How does a protein grip a surface where oily side chains lie among charged ones? It has to cover the first kind without stranding the second away from water or beside a like charge. That is the problem a nanobody faces on our target, a Microcin J25-processing protein McjB C-terminal domain-containing protein from Brevibacterium.

The target sequence: MVVPRPSFNGGIIRRVRTLVTIGSAKLLATRRPATIEKILRRVAVRCRPATAESSLSLRRDVEALSVTCAGEGCLPRSIAICLLSAQAGLRWPTWKTGVTLEPFRAHAWVECGDKPIGEPKDFRAGDYLVTIEIGAGRDW

The starting nanobody: QLQLVESGGGLVQAGGSMRLSCAASGSFIFSLNGWHRQAPGKQRELVAAIFDDDTFYDDSVKGRFTISRDNTKNTVYLQMNSLKVEDTAVYYCARREPYRGKYLYWGQGTQVTVSS

Predicted starting complex, target first:
Amino acid sequence: MVVPRPSFNGGIIRRVRTLVTIGSAKLLATRRPATIEKILRRVAVRCRPATAESSLSLRRDVEALSVTCAGEGCLPRSIAICLLSAQAGLRWPTWKTGVTLEPFRAHAWVECGDKPIGEPKDFRAGDYLVTIEIGAGRDW
Amino acid sequence: QLQLVESGGGLVQAGGSMRLSCAASGSFIFSLNGWHRQAPGKQRELVAAIFDDDTFYDDSVKGRFTISRDNTKNTVYLQMNSLKVEDTAVYYCARREPYRGKYLYWGQGTQVTVSS
Repeated sequence: MVVPRPSFNGGIIRRVRTLVTIGSAKLLATRRPATIEKILRRVAVRCRPATAESSLSLRRDVEALSVTCAGEGCLPRSIAICLLSAQAGLRWPTWKTGVTLEPFRAHAWVECGDKPIGEPKDFRAGDYLVTIEIGAGRDW
Repeated sequence: QLQLVESGGGLVQAGGSMRLSCAASGSFIFSLNGWHRQAPGKQRELVAAIFDDDTFYDDSVKGRFTISRDNTKNTVYLQMNSLKVEDTAVYYCARREPYRGKYLYWGQGTQVTVSS
């Protein structure tokens, strides 16, 4: 019995573009929050809101091509999803960062229509104190 | 490996001021930084936290303590004013990174003693 094992469901051009964008997201993720915010807002201002379905598909692509982003690298993962969404048609899921104080945690994720995309079932965005929030700059 | 080194503690009279510093050995990056304290016989408690420009304080220190950071020195500060005897504790700096959410880094602690 052959079980399909799609890690990445795209052609070579889309694979290369996704890998380059993941690399860019990882580099940006090493910068200070103010720098990350400035760059992402400049991209988001041109974009309309993304759909939950497209954002989840992009998250799966990023996780398929990067072990860091599939695991604990929530900051580069969330950035990569946003940058790929912008490339794919000037769409933007809301990018959020937040902290909890007990437990002492920091997290980064994306939302569509106030719905977190691809987070574990027990994730509660409402538990977080949102520190940065970047939505799409255009309505459509 | 990230190391956190606290400094600035010591003995001070009630009503006085003191500044604690927490120097990080690596690059200052996208992180939650904070100060916790543990008084004798008590549980460790969060005192103050900072993420980017957002600050958070325990109610017992609000208005008296100020957390800040200097990105050029990769250092987080706790300015403690109007000190009270009940502020006596070992103060620990802490750091959490959204890259590796399971790593919570602690400094070794610095003693603050407030005498009446």

Every structure here is predicted, and every verdict on binding is computed from those structures, not measured. Numbering runs sequentially along each chain, not by an antibody scheme. We compare each mutant with the current lead, initially the starting nanobody.

With isoleucine in place of Phe56 and phenylalanine in place of Leu104, how well does the nanobody bind? Far less well, the prediction says. Phe56, in the CDR2 binding loop, covers target Val99, Leu101 and Leu129, while Leu104, in CDR3, meets the target's Phe104. The mutant cannot be placed reliably, so neither swap can be singled out. Both are dropped.

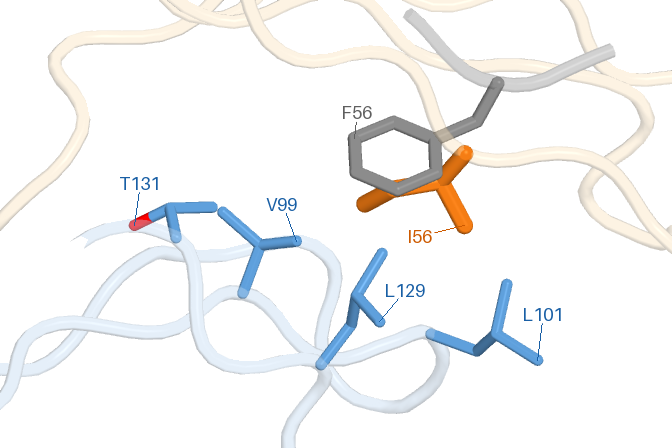
Isoleucine (orange) in place of Phe56 (gray), with target Val99, Leu101, Leu129 and Thr131 in blue. Throughout, dashed lines are the polar contacts of just the one model drawn; the text follows the consensus of the predictions, so the two can differ.

Would you estimate that phenylalanine in place of Arg96 strengthens, weakens or preserves binding? It strengthens it, by the computed estimate. This CDR3 arginine lies against target Phe104 and Arg105, bringing two positive charges close. Phenylalanine keeps both contacts and adds target Ala106, plausibly trading repulsion for nonpolar packing. This mutant becomes the current lead.

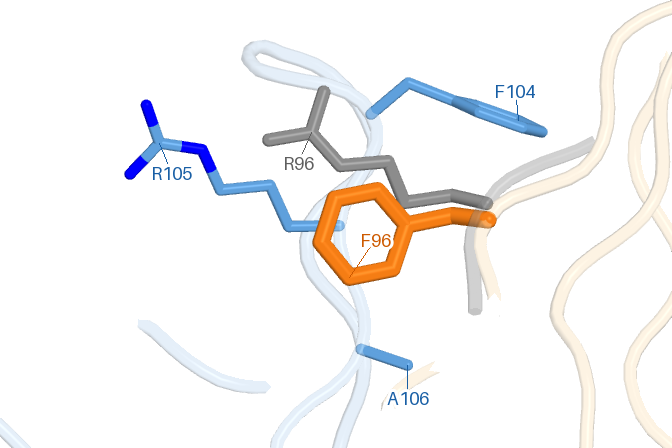
Phenylalanine in place of Arg96, with target Phe104, Arg105 and Ala106.

Does the nanobody bind better with isoleucine in place of Leu32 and phenylalanine in place of Tyr99? No, it is predicted to bind far worse. In the lead, Leu32 of CDR1 touches target Val99, Phe104 and Arg105, and Tyr99 of CDR3 touches target Ala29 and Pro76. Both swaps look mild, yet together they yield no trustworthy complex to explain the loss. Neither is kept.

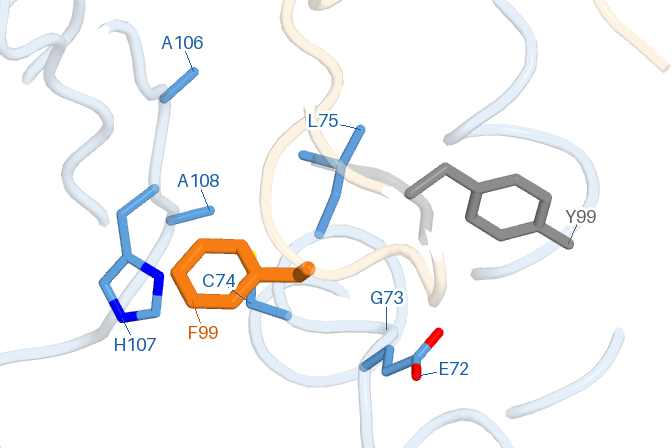
Phenylalanine in place of Tyr99, with target residues including Glu72, Cys74 and Leu75.

After putting leucine in place of Pro98, how well does it bind? Better than before, as modelled. This CDR3 proline touches target Ala106 and makes a backbone hydrogen bond to target Leu75. Leucine keeps both, packs against target Cys74 and His107, and adds a backbone bond to Cys74. Unlike proline, it has a backbone NH to donate, which may help alongside its longer reach. Leu98 joins Phe96 in the current lead.

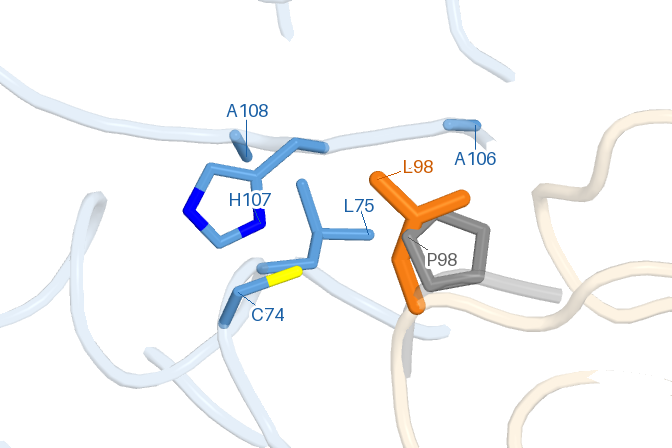
Leucine in place of Pro98, with target Cys74, Leu75, Ala106 and His107.

Does tyrosine in place of Phe30 strengthen, weaken or preserve binding? It weakens it, by this prediction. The CDR1 phenylalanine sits among target Pro33, Ile36, Leu75 and Ile132. Tyrosine gives up Ile132 and hydrogen-bonds to target Thr97, which apparently does not repay bringing a hydroxyl into such oily surroundings. Phe30 stays.

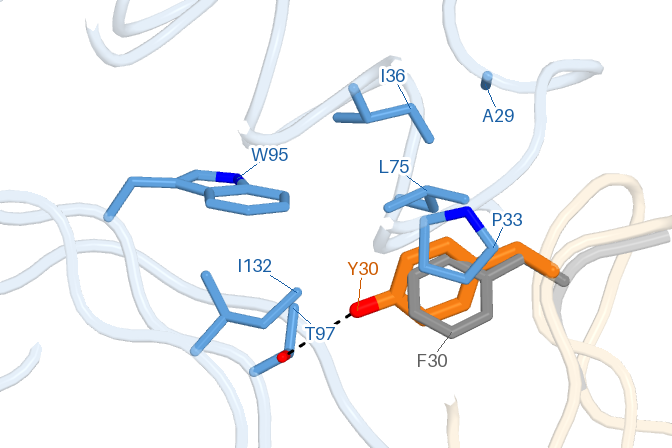
Tyrosine in place of Phe30, with target Pro33, Ile36, Leu75, Thr97 and Ile132.

Is binding better with methionine in place of Ala94? No, it is expected to be about the same. At this position at the base of CDR3, both side chains touch only target Phe104. The extra length finds no new partner, while Phe30 loses target Ile36 and Leu98 loses its bond to target Cys74. The lead is unchanged.

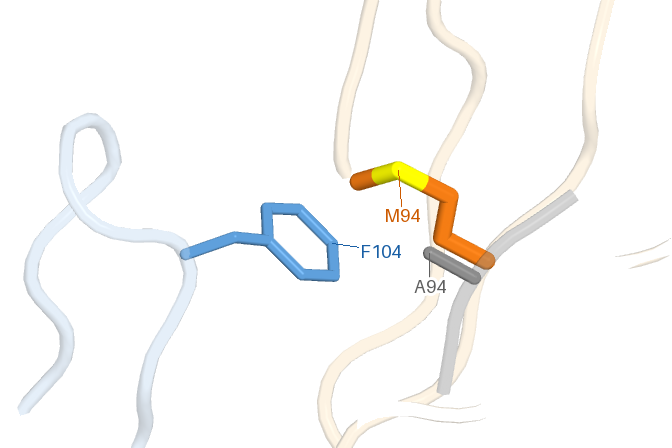
Methionine in place of Ala94, with target Phe104.

With isoleucine in place of Leu32, now alone, how well does the nanobody bind? Less well, according to the prediction. Isoleucine retains target Val99 and Phe104 but loses Arg105, and the binder's Phe28 and Phe51 also shed contacts. Branching nearer the backbone seems to fit poorly, so Leu32 stays. The drop is smaller than for the earlier pair, but the lead has changed too, so we cannot simply assign the difference to position 99.

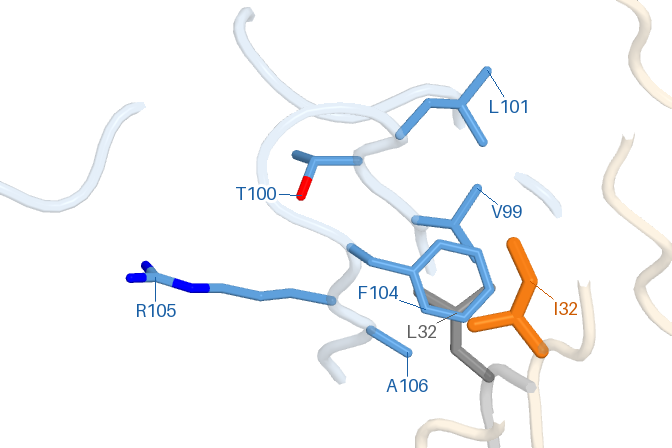
Isoleucine in place of Leu32, with target Val99, Phe104 and Arg105.

What is your estimate for tryptophan in place of Leu98: stronger, weaker or preserved binding? Weaker, as computed. The large ring touches more of the target, adding Leu75, Thr97 and Ala108 as packing partners, but the backbone bonds to target Cys74 and Leu75 vanish. Its bulk probably pushes the loop out of register. We keep leucine.

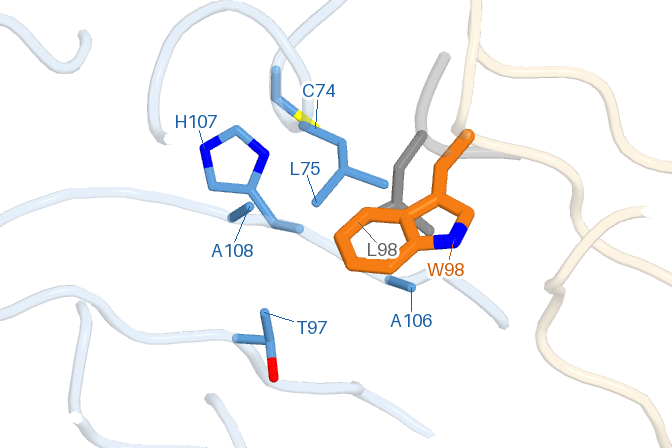
Tryptophan in place of Leu98, with target Cys74, Leu75, Thr97 and Ala108.

Does it bind better with leucine in place of Arg100? No, predicted binding is about the same. This CDR3 arginine only grazes target Glu72, whereas leucine rests against target Lys26 and Thr68. Losses elsewhere may cancel that gain: Phe51 leaves target Thr97 and Ala106, and Leu98 gives up its bond to target Cys74. Arg100 remains.

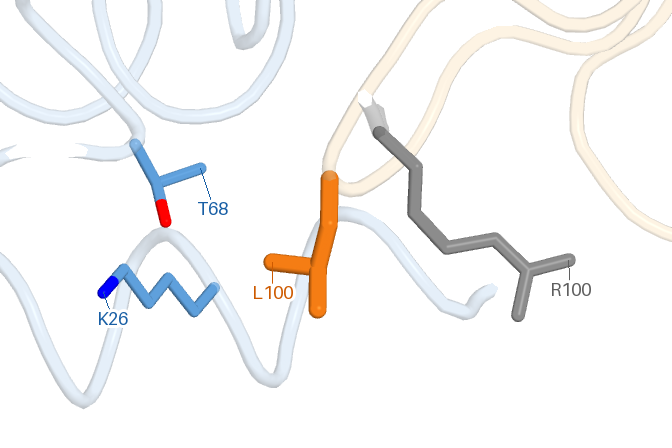
Leucine in place of Arg100, with target Lys26 and Thr68.

After putting asparagine in place of Tyr99, how well does it bind? About as well as before, the prediction suggests. Tyrosine spreads over target Lys26, Ala29, Thr30 and Pro76, while asparagine hydrogen-bonds to the backbone of Ala29. A well-placed polar contact may thus stand in for the ring, although contacts elsewhere shift too. The current lead keeps tyrosine.

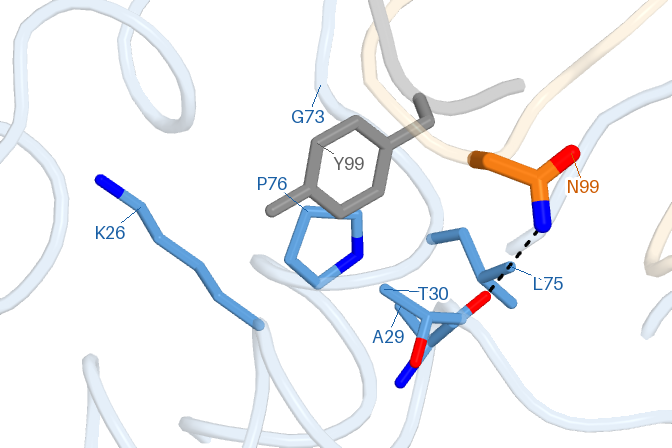
Asparagine in place of Tyr99, with target Lys26, Ala29, Thr30 and Pro76.

Would tyrosine in place of Gly34 strengthen, weaken or preserve binding? It weakens it greatly, by the computed estimate. This CDR1 glycine just brushes target Phe104, and the mutant has no dependable bound arrangement. Perhaps the space above the glycine is room that the target's ring needs. The swap is dropped.

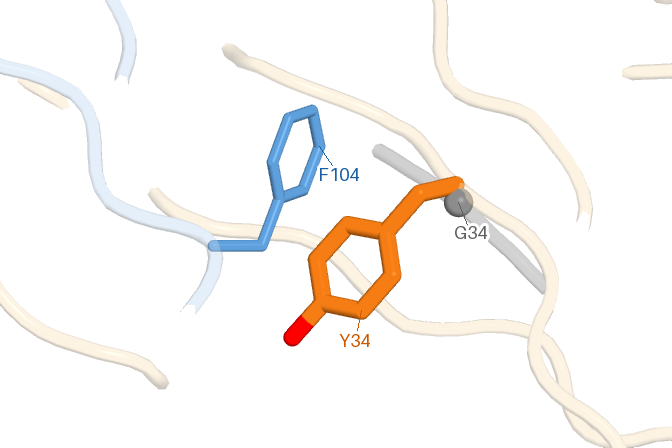
Tyrosine in place of Gly34, with target Phe104.

Does the nanobody bind better with methionine in place of Gly34? No, far worse in the prediction. Again, glycine's light touch on target Phe104 gives way to a complex too uncertain to interpret. Since a flexible chain fails as a rigid ring does, lack of room is the likelier explanation. Gly34 stays.

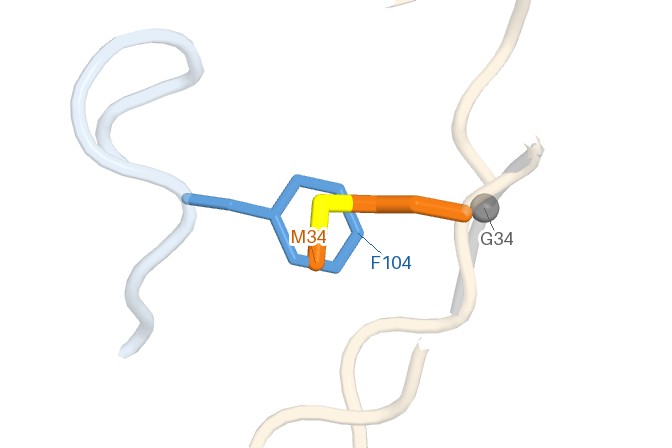
Methionine in place of Gly34, with target Phe104.

With serine in place of Ala94 and aspartate in place of Gly101, how well does it bind? Better than before, as predicted. Serine touches target Phe104 just as alanine does. Further along CDR3, glycine hardly reaches target Glu72, whereas aspartate pairs backbones with it, packs against target Cys74 and hydrogen-bonds to target His107. The backbone bond to Cys74 passes from Leu98 to Tyr99. These polar links may anchor the loop, but neither swap is tested alone, so the credit belongs to the pair. Both enter the current lead.

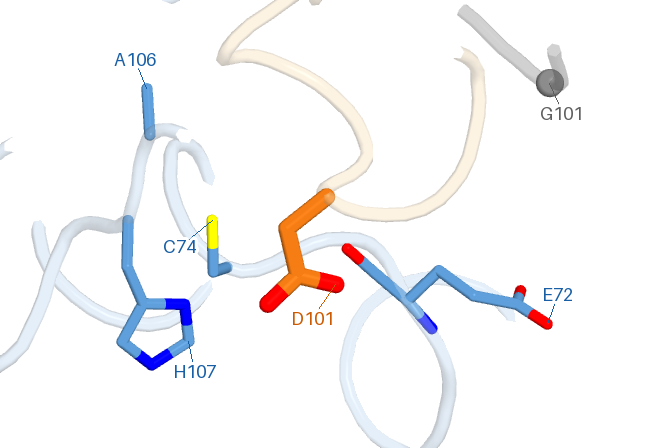
Aspartate in place of Gly101, with target Glu72, Cys74, Ala106 and His107.

Do serine in place of Phe51 and serine in place of Tyr99 strengthen, weaken or preserve binding? They weaken it sharply, by this prediction. Phe51 of CDR2 covers target Thr97, Val99, Ala106 and Thr131, while Tyr99 touches target Ala29 and Pro76 and bonds to Cys74. Removing both rings presumably strips away much packing, but no credible complex emerges, and we cannot divide the blame. Neither swap is kept.

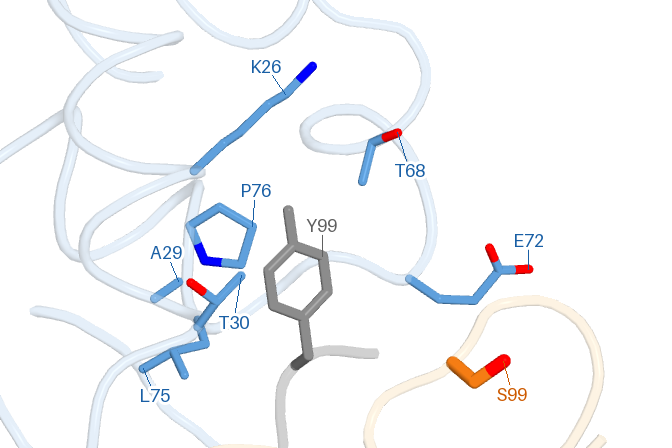
Serine in place of Tyr99, with target residues including Ala29, Glu72 and Pro76.

Is binding better with glutamate in place of Tyr99? No, it is modelled as worse. The packing on target Ala29 and Pro76 and the backbone bond to Cys74 give way to glancing contacts, and Phe96 loses target Phe104. Unlike asparagine, glutamate makes no compensating hydrogen bond, and its charge may sit badly near target Glu72. Tyrosine stays.

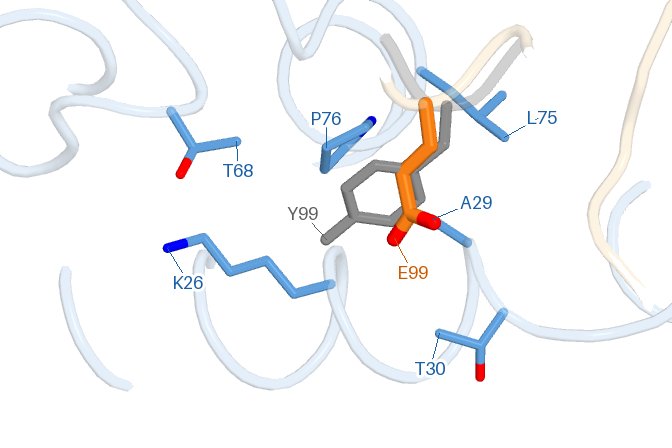
Glutamate in place of Tyr99, with target Lys26, Ala29, Thr30 and Pro76.

The best design overall carries serine in place of Ala94, phenylalanine in place of Arg96, leucine in place of Pro98 and aspartate in place of Gly101. It is predicted to bind far better than the start.

Its sequence: QLQLVESGGGLVQAGGSMRLSCAASGSFIFSLNGWHRQAPGKQRELVAAIFDDDTFYDDSVKGRFTISRDNTKNTVYLQMNSLKVEDTAVYYCSRFELYRDKYLYWGQGTQVTVSS

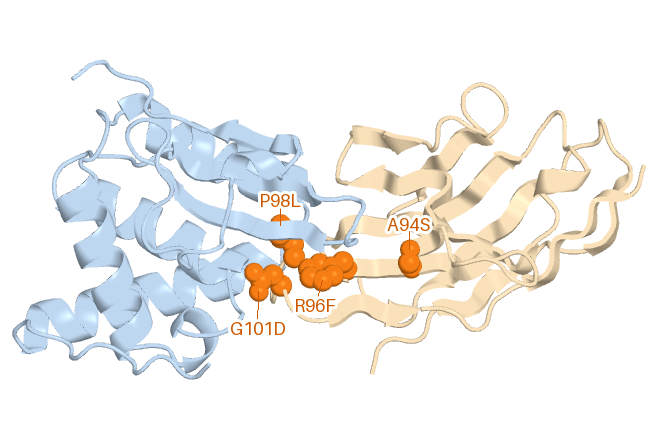
The final complex, with the target pale blue, the binder pale orange and the side chains that differ from the start as orange spheres.

So what does this target want? The predictions favor a nonpolar cradle for its Phe104, including binder Leu32, Leu46, Phe96 and Leu104, with glycine left at 34 and no positive charge at 96 beside target Arg105. They favor plain phenylalanine at 30, against target Pro33 and Ile36. The rings of Phe51 and Phe56, around target Val99, also seem worth keeping, though each is replaced only as part of a pair.

In CDR3, the predictions favor backbone hydrogen bonds to the target stretch from Glu72 to Leu75, a medium-sized hydrophobic residue at 98, and Asp101 together with Ser94. Position 99 accepts tyrosine or asparagine, and 94 and 100 show some latitude. What they disfavor is bulk at 34, tryptophan at 98, isoleucine at 32, a ring hydroxyl at 30 and glutamate at 99.